# Nanobody variants against 2-amino-4-hydroxy-6-hydroxymethyldihydropteridine diphosphokinase

The target was 2-amino-4-hydroxy-6-hydroxymethyldihydropteridine diphosphokinase from Actinomycetes.

Target sequence: MTPLPGGRLVPPTRNTQAKLDRLARDEVRANETPQHSVAAILALGANLGNRAETLDAAVRDLSDVPGILEVTLSPVVDSVAVKLDGPDPDAPGYLNAVARVRTTLSPRDLLAAGAEIERAHGRERLERWGDRTLDIDIITYGDLEIETPTLTIPHPRAVERDFVLGPWWALDPDAILPGVGPVAELLRALQTTPIETERP

Starting nanobody (VHH), numbered sequentially along the chain: EVQLLESGGGEVQPGGSLRLSCAASGFTVSDFLMSWYRQAPGKQREWVSTITRNGGTVYAESVKGRFTISRDNAKNTLYLQMSSLRAEDTAVYYCARLPIDYSPSSLRSWGQGTLVTVKP

Structure prediction before any mutation:
């Protein structure tokens, strides 16, 4: 296509409008209460104090949330900072697991429930200091693929995190990261093509 | 402005080959997860293949061994090489840039699609 006489160009407004439409749709979906319970995968990480007790307490707290019907914890793994090729060789070690939950909460309400549990375990939200006792991240919510300014599902960095993919595969060898691929294949690809990314 | 432009679709006989391209502008393809999806008439959109930032590739079982995802960083272009095409591969194919963080600059982007028709 050539520019029209007078320097006028065909603008790419169609792609921009389609993006805006998807964002609006995803905001609705992020707040929608499902008709039936949904299986979601949460990533749990504990860094300070008695890390195993923190993970166990988080599972109990999740189980007590109205609208969370079942919680199944994966095997727990110990992740350590990657020294010479990692972004932060001083990064603290974590205990990591994933939890499969069945929930009737919307994606946004599930996020809020996780945040409240994190707060109960002493996470400081204002900090520049970044020290955290417990992290809870939504990895998947059913097969939903949404993107909003404050919530993206599936979690955008899960694909590069062996401390997420490994426990998840151990829990469910047939797991799929929606829009990205089978967890087993992603884990294998990660192990054969190492990434110099952070570890929690 | 982020844009994705698919091309390379067309009609092909069963057993034939096509290479789809997705020319990207406004971002660097190797900084993102990039995927191909397809949507046959009357069907839901189906994930086909993903290439990760470090170059790892994964495929849906229905296309494994027949399709190859790749990218050319110098041309900022994503590819899908399709071979041994079958009637069930008939669909509009879309490329997508997937988010890598929660930043507004990394929001998901879609192309407009390119039609692949495998004749019966």
């Amino acid at each position: 296509m050539t520019p029209l006489p007078g320097g006028r160009l065909v603008p790419p407004t169609r792609n921009t409008q389609a993006k805006l439409d998807r964002l609006a749709r995803d905001e609705v979906r992020a707040n929608e209460t499902p008709q039936h319970s949904v299986a979601a995968i949460l990533a749990l990480g504990a860094n300070l104090g008695n890390r195993a007790e923190t993970l166990d307490a988080a599972v109990r707290d999740l189980s007590d949330v109205p609208g969370i019907l079942e919680v199944t914890l994966s095997p727990v793994v110990d992740s350590v900072a990657v020294k010479l090729d990692g972004p932060d060789p001083d990064a603290p070690g974590y205990l990591n697991a994933v939890a499969r939950v069945r929930t009737t909460l919307s994606p946004r309400d599930l996020l809020a429930a996780g945040a409240e549990i994190e707060r109960a375990h002493g996470r400081e939200r204002l900090e520049r200091w970044g020290d955290r006792t417990l992290d809870i991240d939504i990895i998947t919510y059913g097969d939903l693929e949404i993107e909003t300014p404050t919530l993206t599902i599936p979690h955008p960095r899960a694909v590069e995190r062996d401390f997420v993919l490994g426990p998840w595969w151990a829990l469910d060898p047939d797991a799929i990261l929606p829009g990205v691929g089978p967890v087993a294949e992603l884990l294998r690809a990660l192990q054969t093509t190492p990434i110099e990314t952070e570890r929690p | 402005e982020v844009q994705l432009l698919e091309s390379g679709g067309g009609e092909v006989q069963p057993g034939g080959s096509l290479r789809l391209s997705c020319a990207a502008s406004g971002f660097t393809v190797s900084d993102f997860l990039m995927s191909w999806y397809r949507q046959a008439p009357g069907k839901q959109r189906e994930w086909v293949s993903t290439i990760t930032r470090n170059g790892g590739t994964v495929y849906a079982e229905s296309v494994k061994g027949r399709f190859t995802i790749s990218r050319d960083n110098a041309k900022n272009t994503l590819y899908l090489q399709m071979s041994s095409l079958r009637a069930e591969d008939t669909a509009v194919y879309y490329c997508a840039r997937l988010p890598i963080d929660y930043s507004p600059s990394s929001l998901r982007s879609w192309g407009q699609g390119t039609l692949v028709t495998v004749k019966p």

All structures and binding outcomes here were predicted by computer, and none was measured in an experiment.

(1) The V58H variant's predicted affinity sank below that of the starting design. In the binder's CDR2, V58 had rested against target E185 and L186, both in a helix. The variant could not be placed reliably on the target, so its contacts were unknown. A compact, nonpolar valine may have suited this helix surface better than a larger, more polar ring.

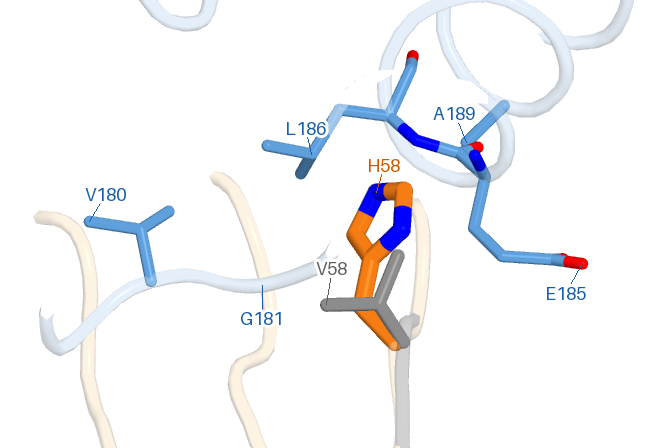
V58H laid onto the earlier design's pose near target E185 and L186, with the old side chain gray, the new one orange and target residues blue. Here and below, any dashes link polar atoms that lie close in one sampled model; the discussion ignores those that don't recur across predictions.

(2) Our model estimated that N54S, also in CDR2, diminished binding. Binder N54 had hydrogen-bonded to the backbone of target T193 and lain against T193 and I195. No dependable pose emerged with serine, which is shorter and perhaps could not reach as far as the amide. The starting sequence remained the working design.

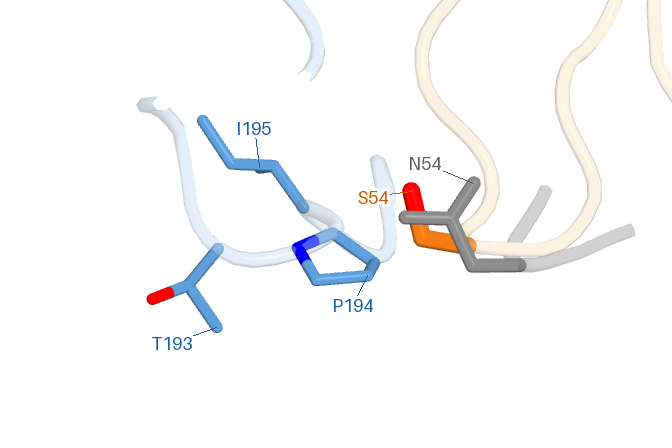
N54S beside target T193, P194 and I195.

(3) The P99A variant showed reduced predicted binding to the target. In CDR3, binder P99 had sat against the target's strand residues E147 and T152, while the alanine variant's placement was uncertain. Proline both restricts the backbone and offers a nonpolar ring, and losing either feature could have mattered. P99 was kept.

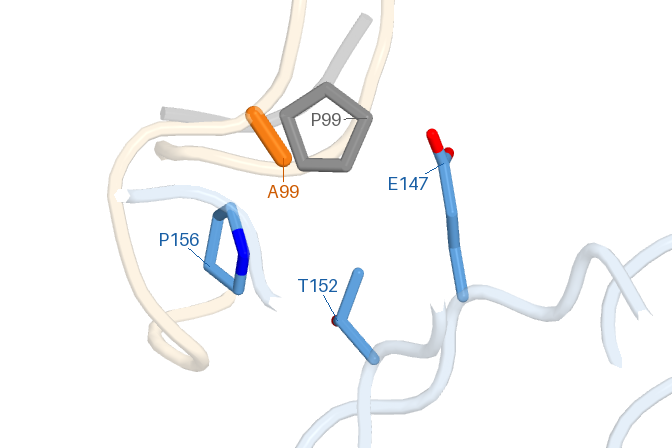
P99A with target E147, T152 and P156.

(4) The T52L variant's predicted affinity rose far above that of the working design. Binder T52, in CDR2, had only grazed target V159, whereas leucine settled against A189 in the target helix. The pose shifted: binder N54 gained a hydrogen bond to the A189 backbone, and binder P99 traded target T152 for P156. Binder Y37 and T50 lost their packing against target G179 and V180, respectively. The longer, nonpolar side chain probably filled a hydrophobic space that threonine had left open. T52L was carried forward.

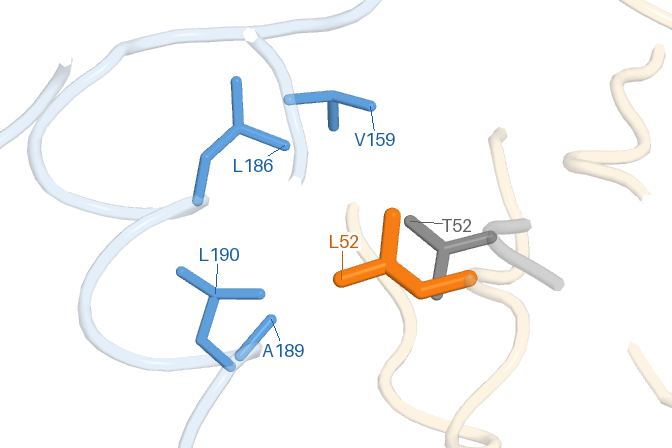
T52L among target V159, L186, A189 and L190.

(5) Our model estimated that R53K sharply diminished binding. In CDR2, binder R53 had formed a salt bridge with target E160 while lying near the like charge of target R157. Lysine kept the bridge, and binder Y37 regained its packing against target G179, so the contacts did not explain the drop. Arginine's broad guanidinium group may have offered something beyond charge, and R53 stayed.

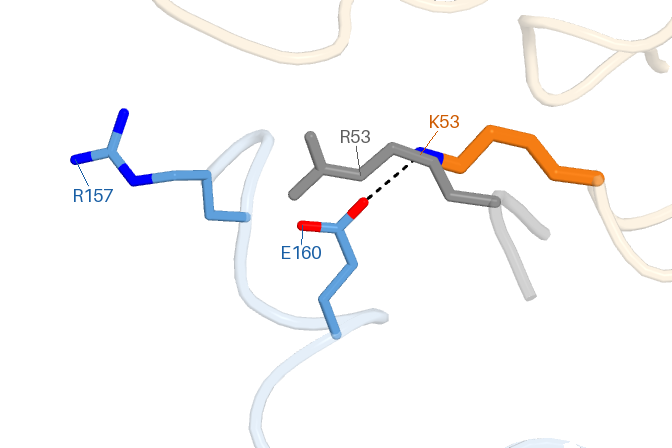
R53K beside target R157 and E160.

(6) The L52W variant showed greatly reduced binding in the prediction. Binder L52 had fitted against target A189, but with tryptophan the model found no trustworthy arrangement of the complex. Hydrophobic character alone seemed insufficient here, perhaps because the rigid indole was too large for the space that leucine occupied.

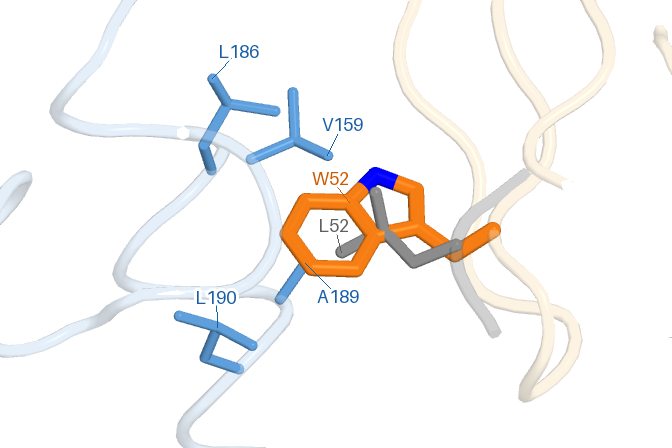
L52W with target V159, L186, A189 and L190.

(7) The R53D variant's computed affinity fell far below that of the working design. The swap removed the binder's positive partner for target E160 and substituted a short, negative side chain. Repulsion from E160 was a plausible cause, although the variant's pose was too uncertain to show it.

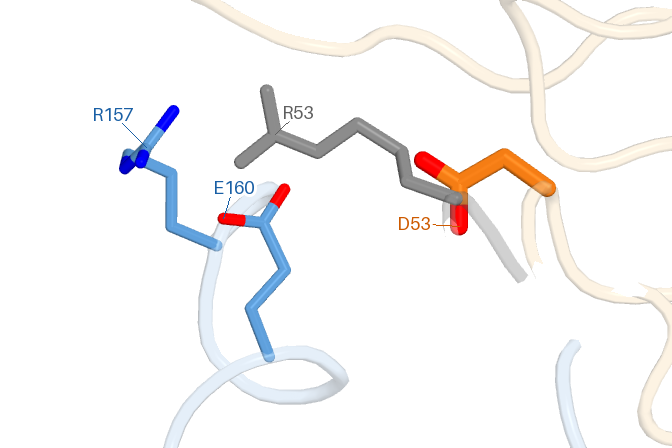
R53D near target R157 and E160.

(8) Our model estimated that R53Y greatly weakened binding. Uncharged tyrosine could not replace the salt bridge from binder R53 to target E160, and no reliable pose was obtained. Taken with the lysine and aspartate variants, this suggested that the position depended on both the charge and the shape of arginine.

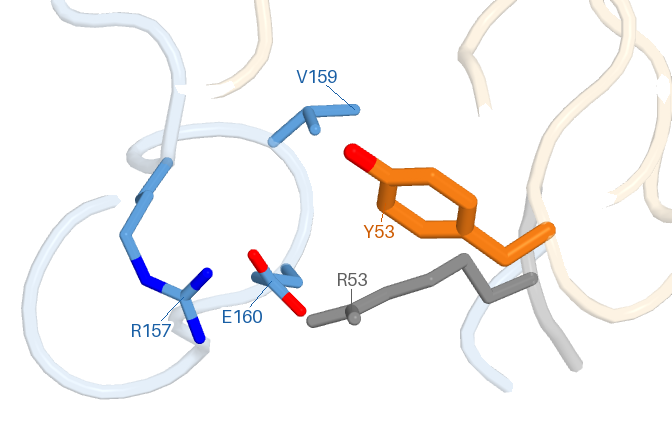
R53Y alongside target R157, V159 and E160.

(9) The L33V variant showed much improved predicted binding. In CDR1, binder L33 had leaned on target V159, and valine met both V159 and E160 in a shifted pose. Binder Y37 again lay against target G179, binder W47 gained a hydrogen bond to the backbone of target V180, and the backbone of binder T57 bonded to target R188. The shorter side chain may have let the surrounding surfaces seat more closely. L33V joined T52L in the working design.

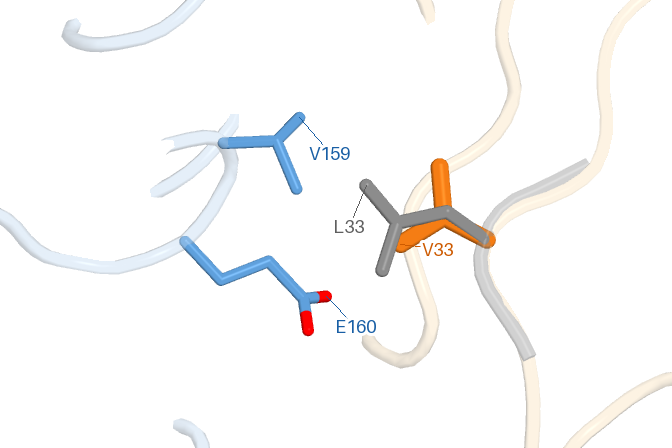
L33V beside target V159 and E160.

(10) The G56A variant's modelled affinity dropped far below that of the working design. Binder G56, in CDR2, had just brushed target A189. Alanine made fuller contact with it, but binder L52 lost its own contact with A189, and the backbone bond from binder T57 to target R188 disappeared. The added methyl group probably held the loop away from the helix, so glycine was retained.

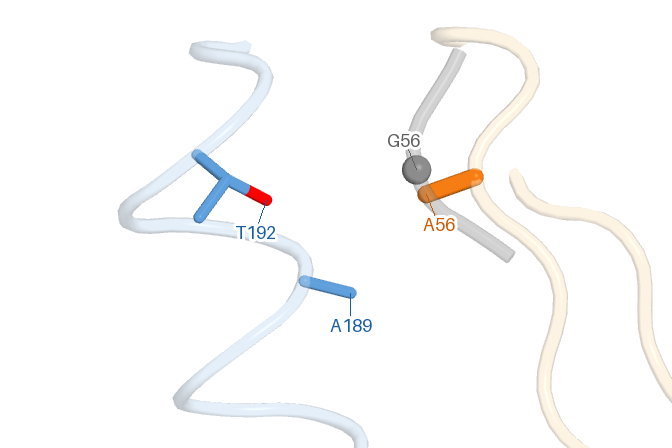
G56A near target A189 and T192.

(11) Our model estimated that V33W cut binding severely. Tryptophan kept valine's contacts with target V159 and E160, reached P156 and hydrogen-bonded to E160. Binder N54 also gained contact with target P194, and the backbone of binder R108 bonded to target R22. However, backbone hydrogen bonds from binder R53 to target E160 and from binder T57 to target R188 were lost. Bulk at position 33 appeared to unsettle CDR2, consistent with valine also outperforming leucine.

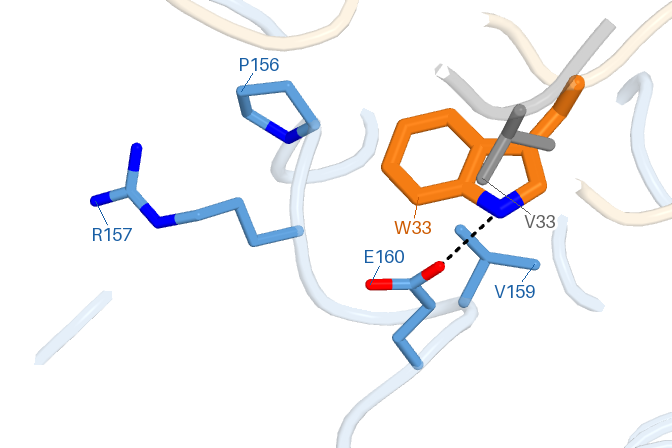
V33W with target P156, R157, V159 and E160.

(12) The T50V variant showed essentially unchanged predicted binding. In CDR2, binder T50 had hydrogen-bonded to the backbone of target V180. Valine, similar in size but lacking the hydroxyl, made only glancing contact with target V180 and L186. The bond therefore seemed dispensable as long as the side chain stayed small. The working design kept T50.

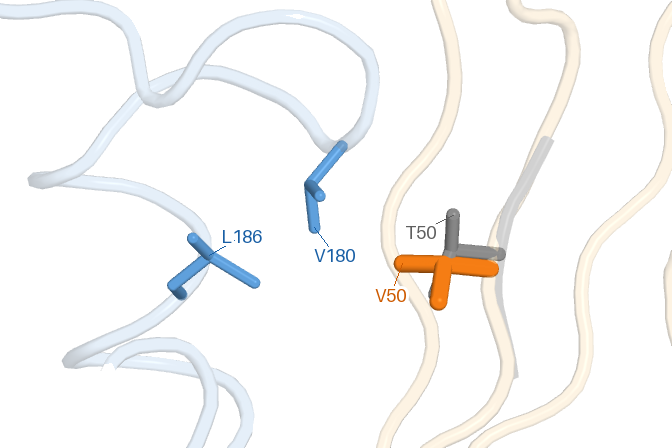
T50V beside target V180 and L186.

(13) The I100Y variant's predicted affinity climbed above that of the working design. Binder I100, in CDR3, had only skimmed target P156 and R157. Y100 hydrogen-bonded to R157 through its own backbone, and binder P104 came to rest against target P149. Because the new bond did not involve the tyrosine side chain, the benefit may have come from a change in how the loop sat. I100Y was carried forward.

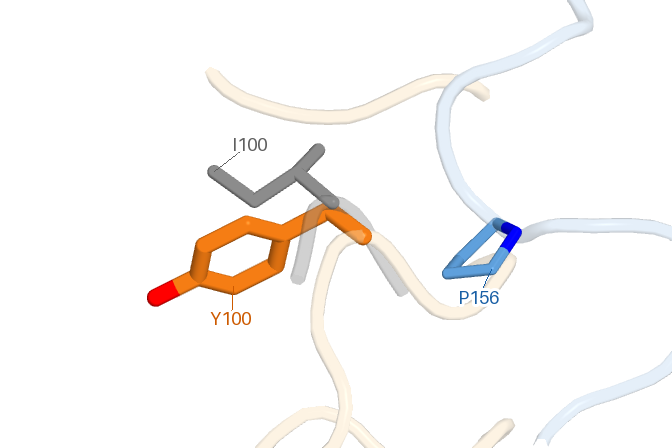
I100Y next to target P156.

(14) Our model estimated that T50I strongly diminished binding. Isoleucine pressed against target V180 in place of threonine's hydrogen bond. Packing was lost elsewhere, between binder V33 and target V159, binder Y37 and target G179, and binder L98 and target V180. Since valine had given up the same bond without evident cost, isoleucine's extra bulk was the likelier cause.

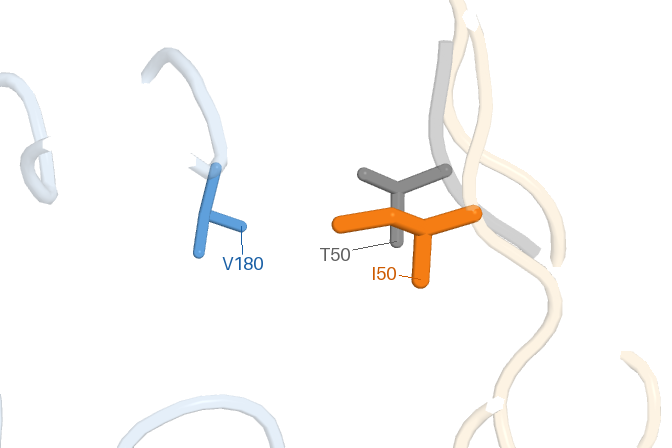
T50I beside target V180.

(15) The L52G variant showed far weaker predicted binding. In the working design, binder L52 lay against both A189 and L190 of the target helix. Glycine left no side chain to do so, and the variant could not be positioned with confidence. Together with threonine and tryptophan, it pointed to a need for a medium-sized hydrophobic residue here.

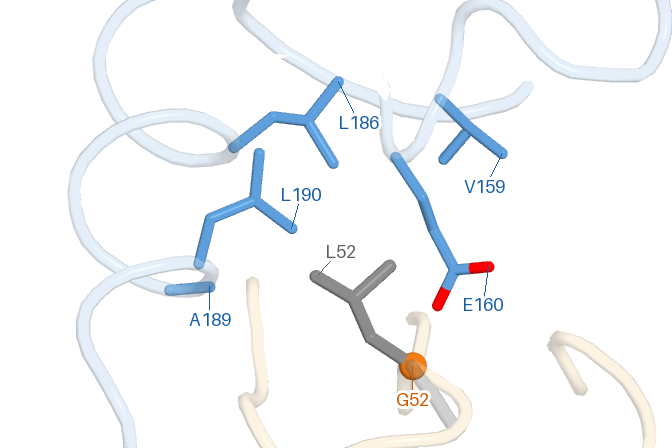
L52G laid onto the earlier design's pose, with target V159, L186, A189 and L190.

(16) The R108N variant's computed affinity sank below that of the working design. In CDR3, binder R108 had contacted target L9 and E147, holding E147 through a salt bridge and a backbone hydrogen bond. Asparagine kept the backbone bond and the packing with E147 and added a side-chain hydrogen bond, but lost the salt bridge and L9. Binder P104 also parted from target P149. A short, neutral amide apparently could not replace arginine's reach and charge, so R108 stayed.

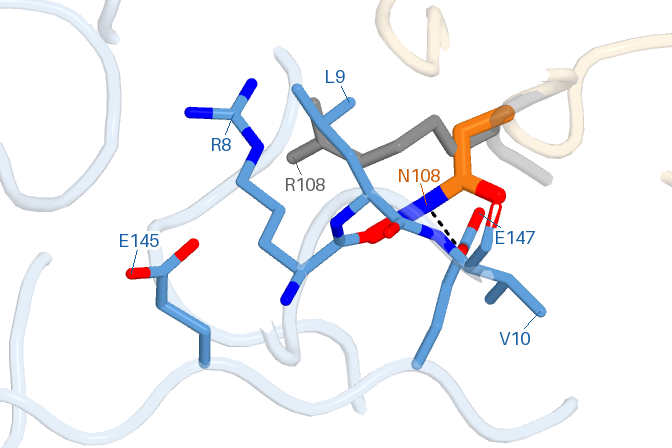
R108N with target R8, L9, V10, E145 and E147.

The best design overall carried L33V, T52L and I100Y. It was predicted to bind far better than the start, and its interface was modelled with confidence.

Final sequence: EVQLLESGGGEVQPGGSLRLSCAASGFTVSDFVMSWYRQAPGKQREWVSTILRNGGTVYAESVKGRFTISRDNAKNTLYLQMSSLRAEDTAVYYCARLPYDYSPSSLRSWGQGTLVTVKP

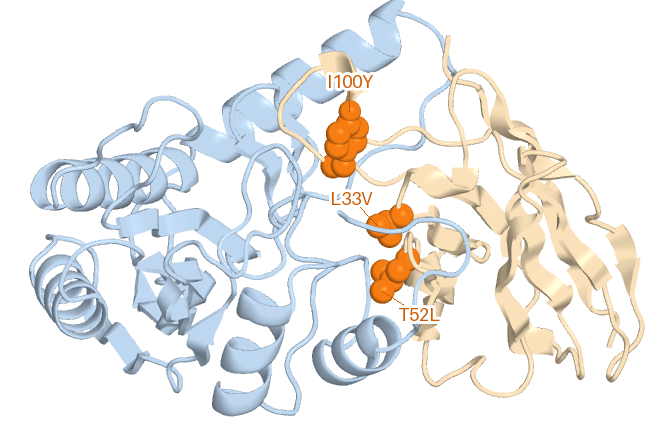
The whole final complex, with the target pale blue, the binder pale orange and the side chains that differ from the start as orange spheres.

Against this target, the predictions favored closely matched side-chain sizes in the binder's CDR1 and CDR2: a compact valine at 33 against target V159 and E160, threonine or valine at 50 beside V180, and leucine at 52 against A189 and L190. Along the same target helix, they preferred the binder's asparagine at 54, glycine at 56 and valine at 58. Arginine was favored at binder positions 53 and 108, opposite target E160 and E147, as were proline at 99 and tyrosine at 100, near target P156 and R157. The binder's framework aromatics Y37 and W47 covered the target loop from G179 to P182, although neither was varied.

The predictions argued most strongly against excess bulk at binder positions 33, 50, 52 and 56, against removing the side chain at 52, and against replacing R53, even with lysine. The favored swaps brought new contacts beyond the edited residue, whereas a larger side chain that gained contacts at its neighbours' expense fared poorly.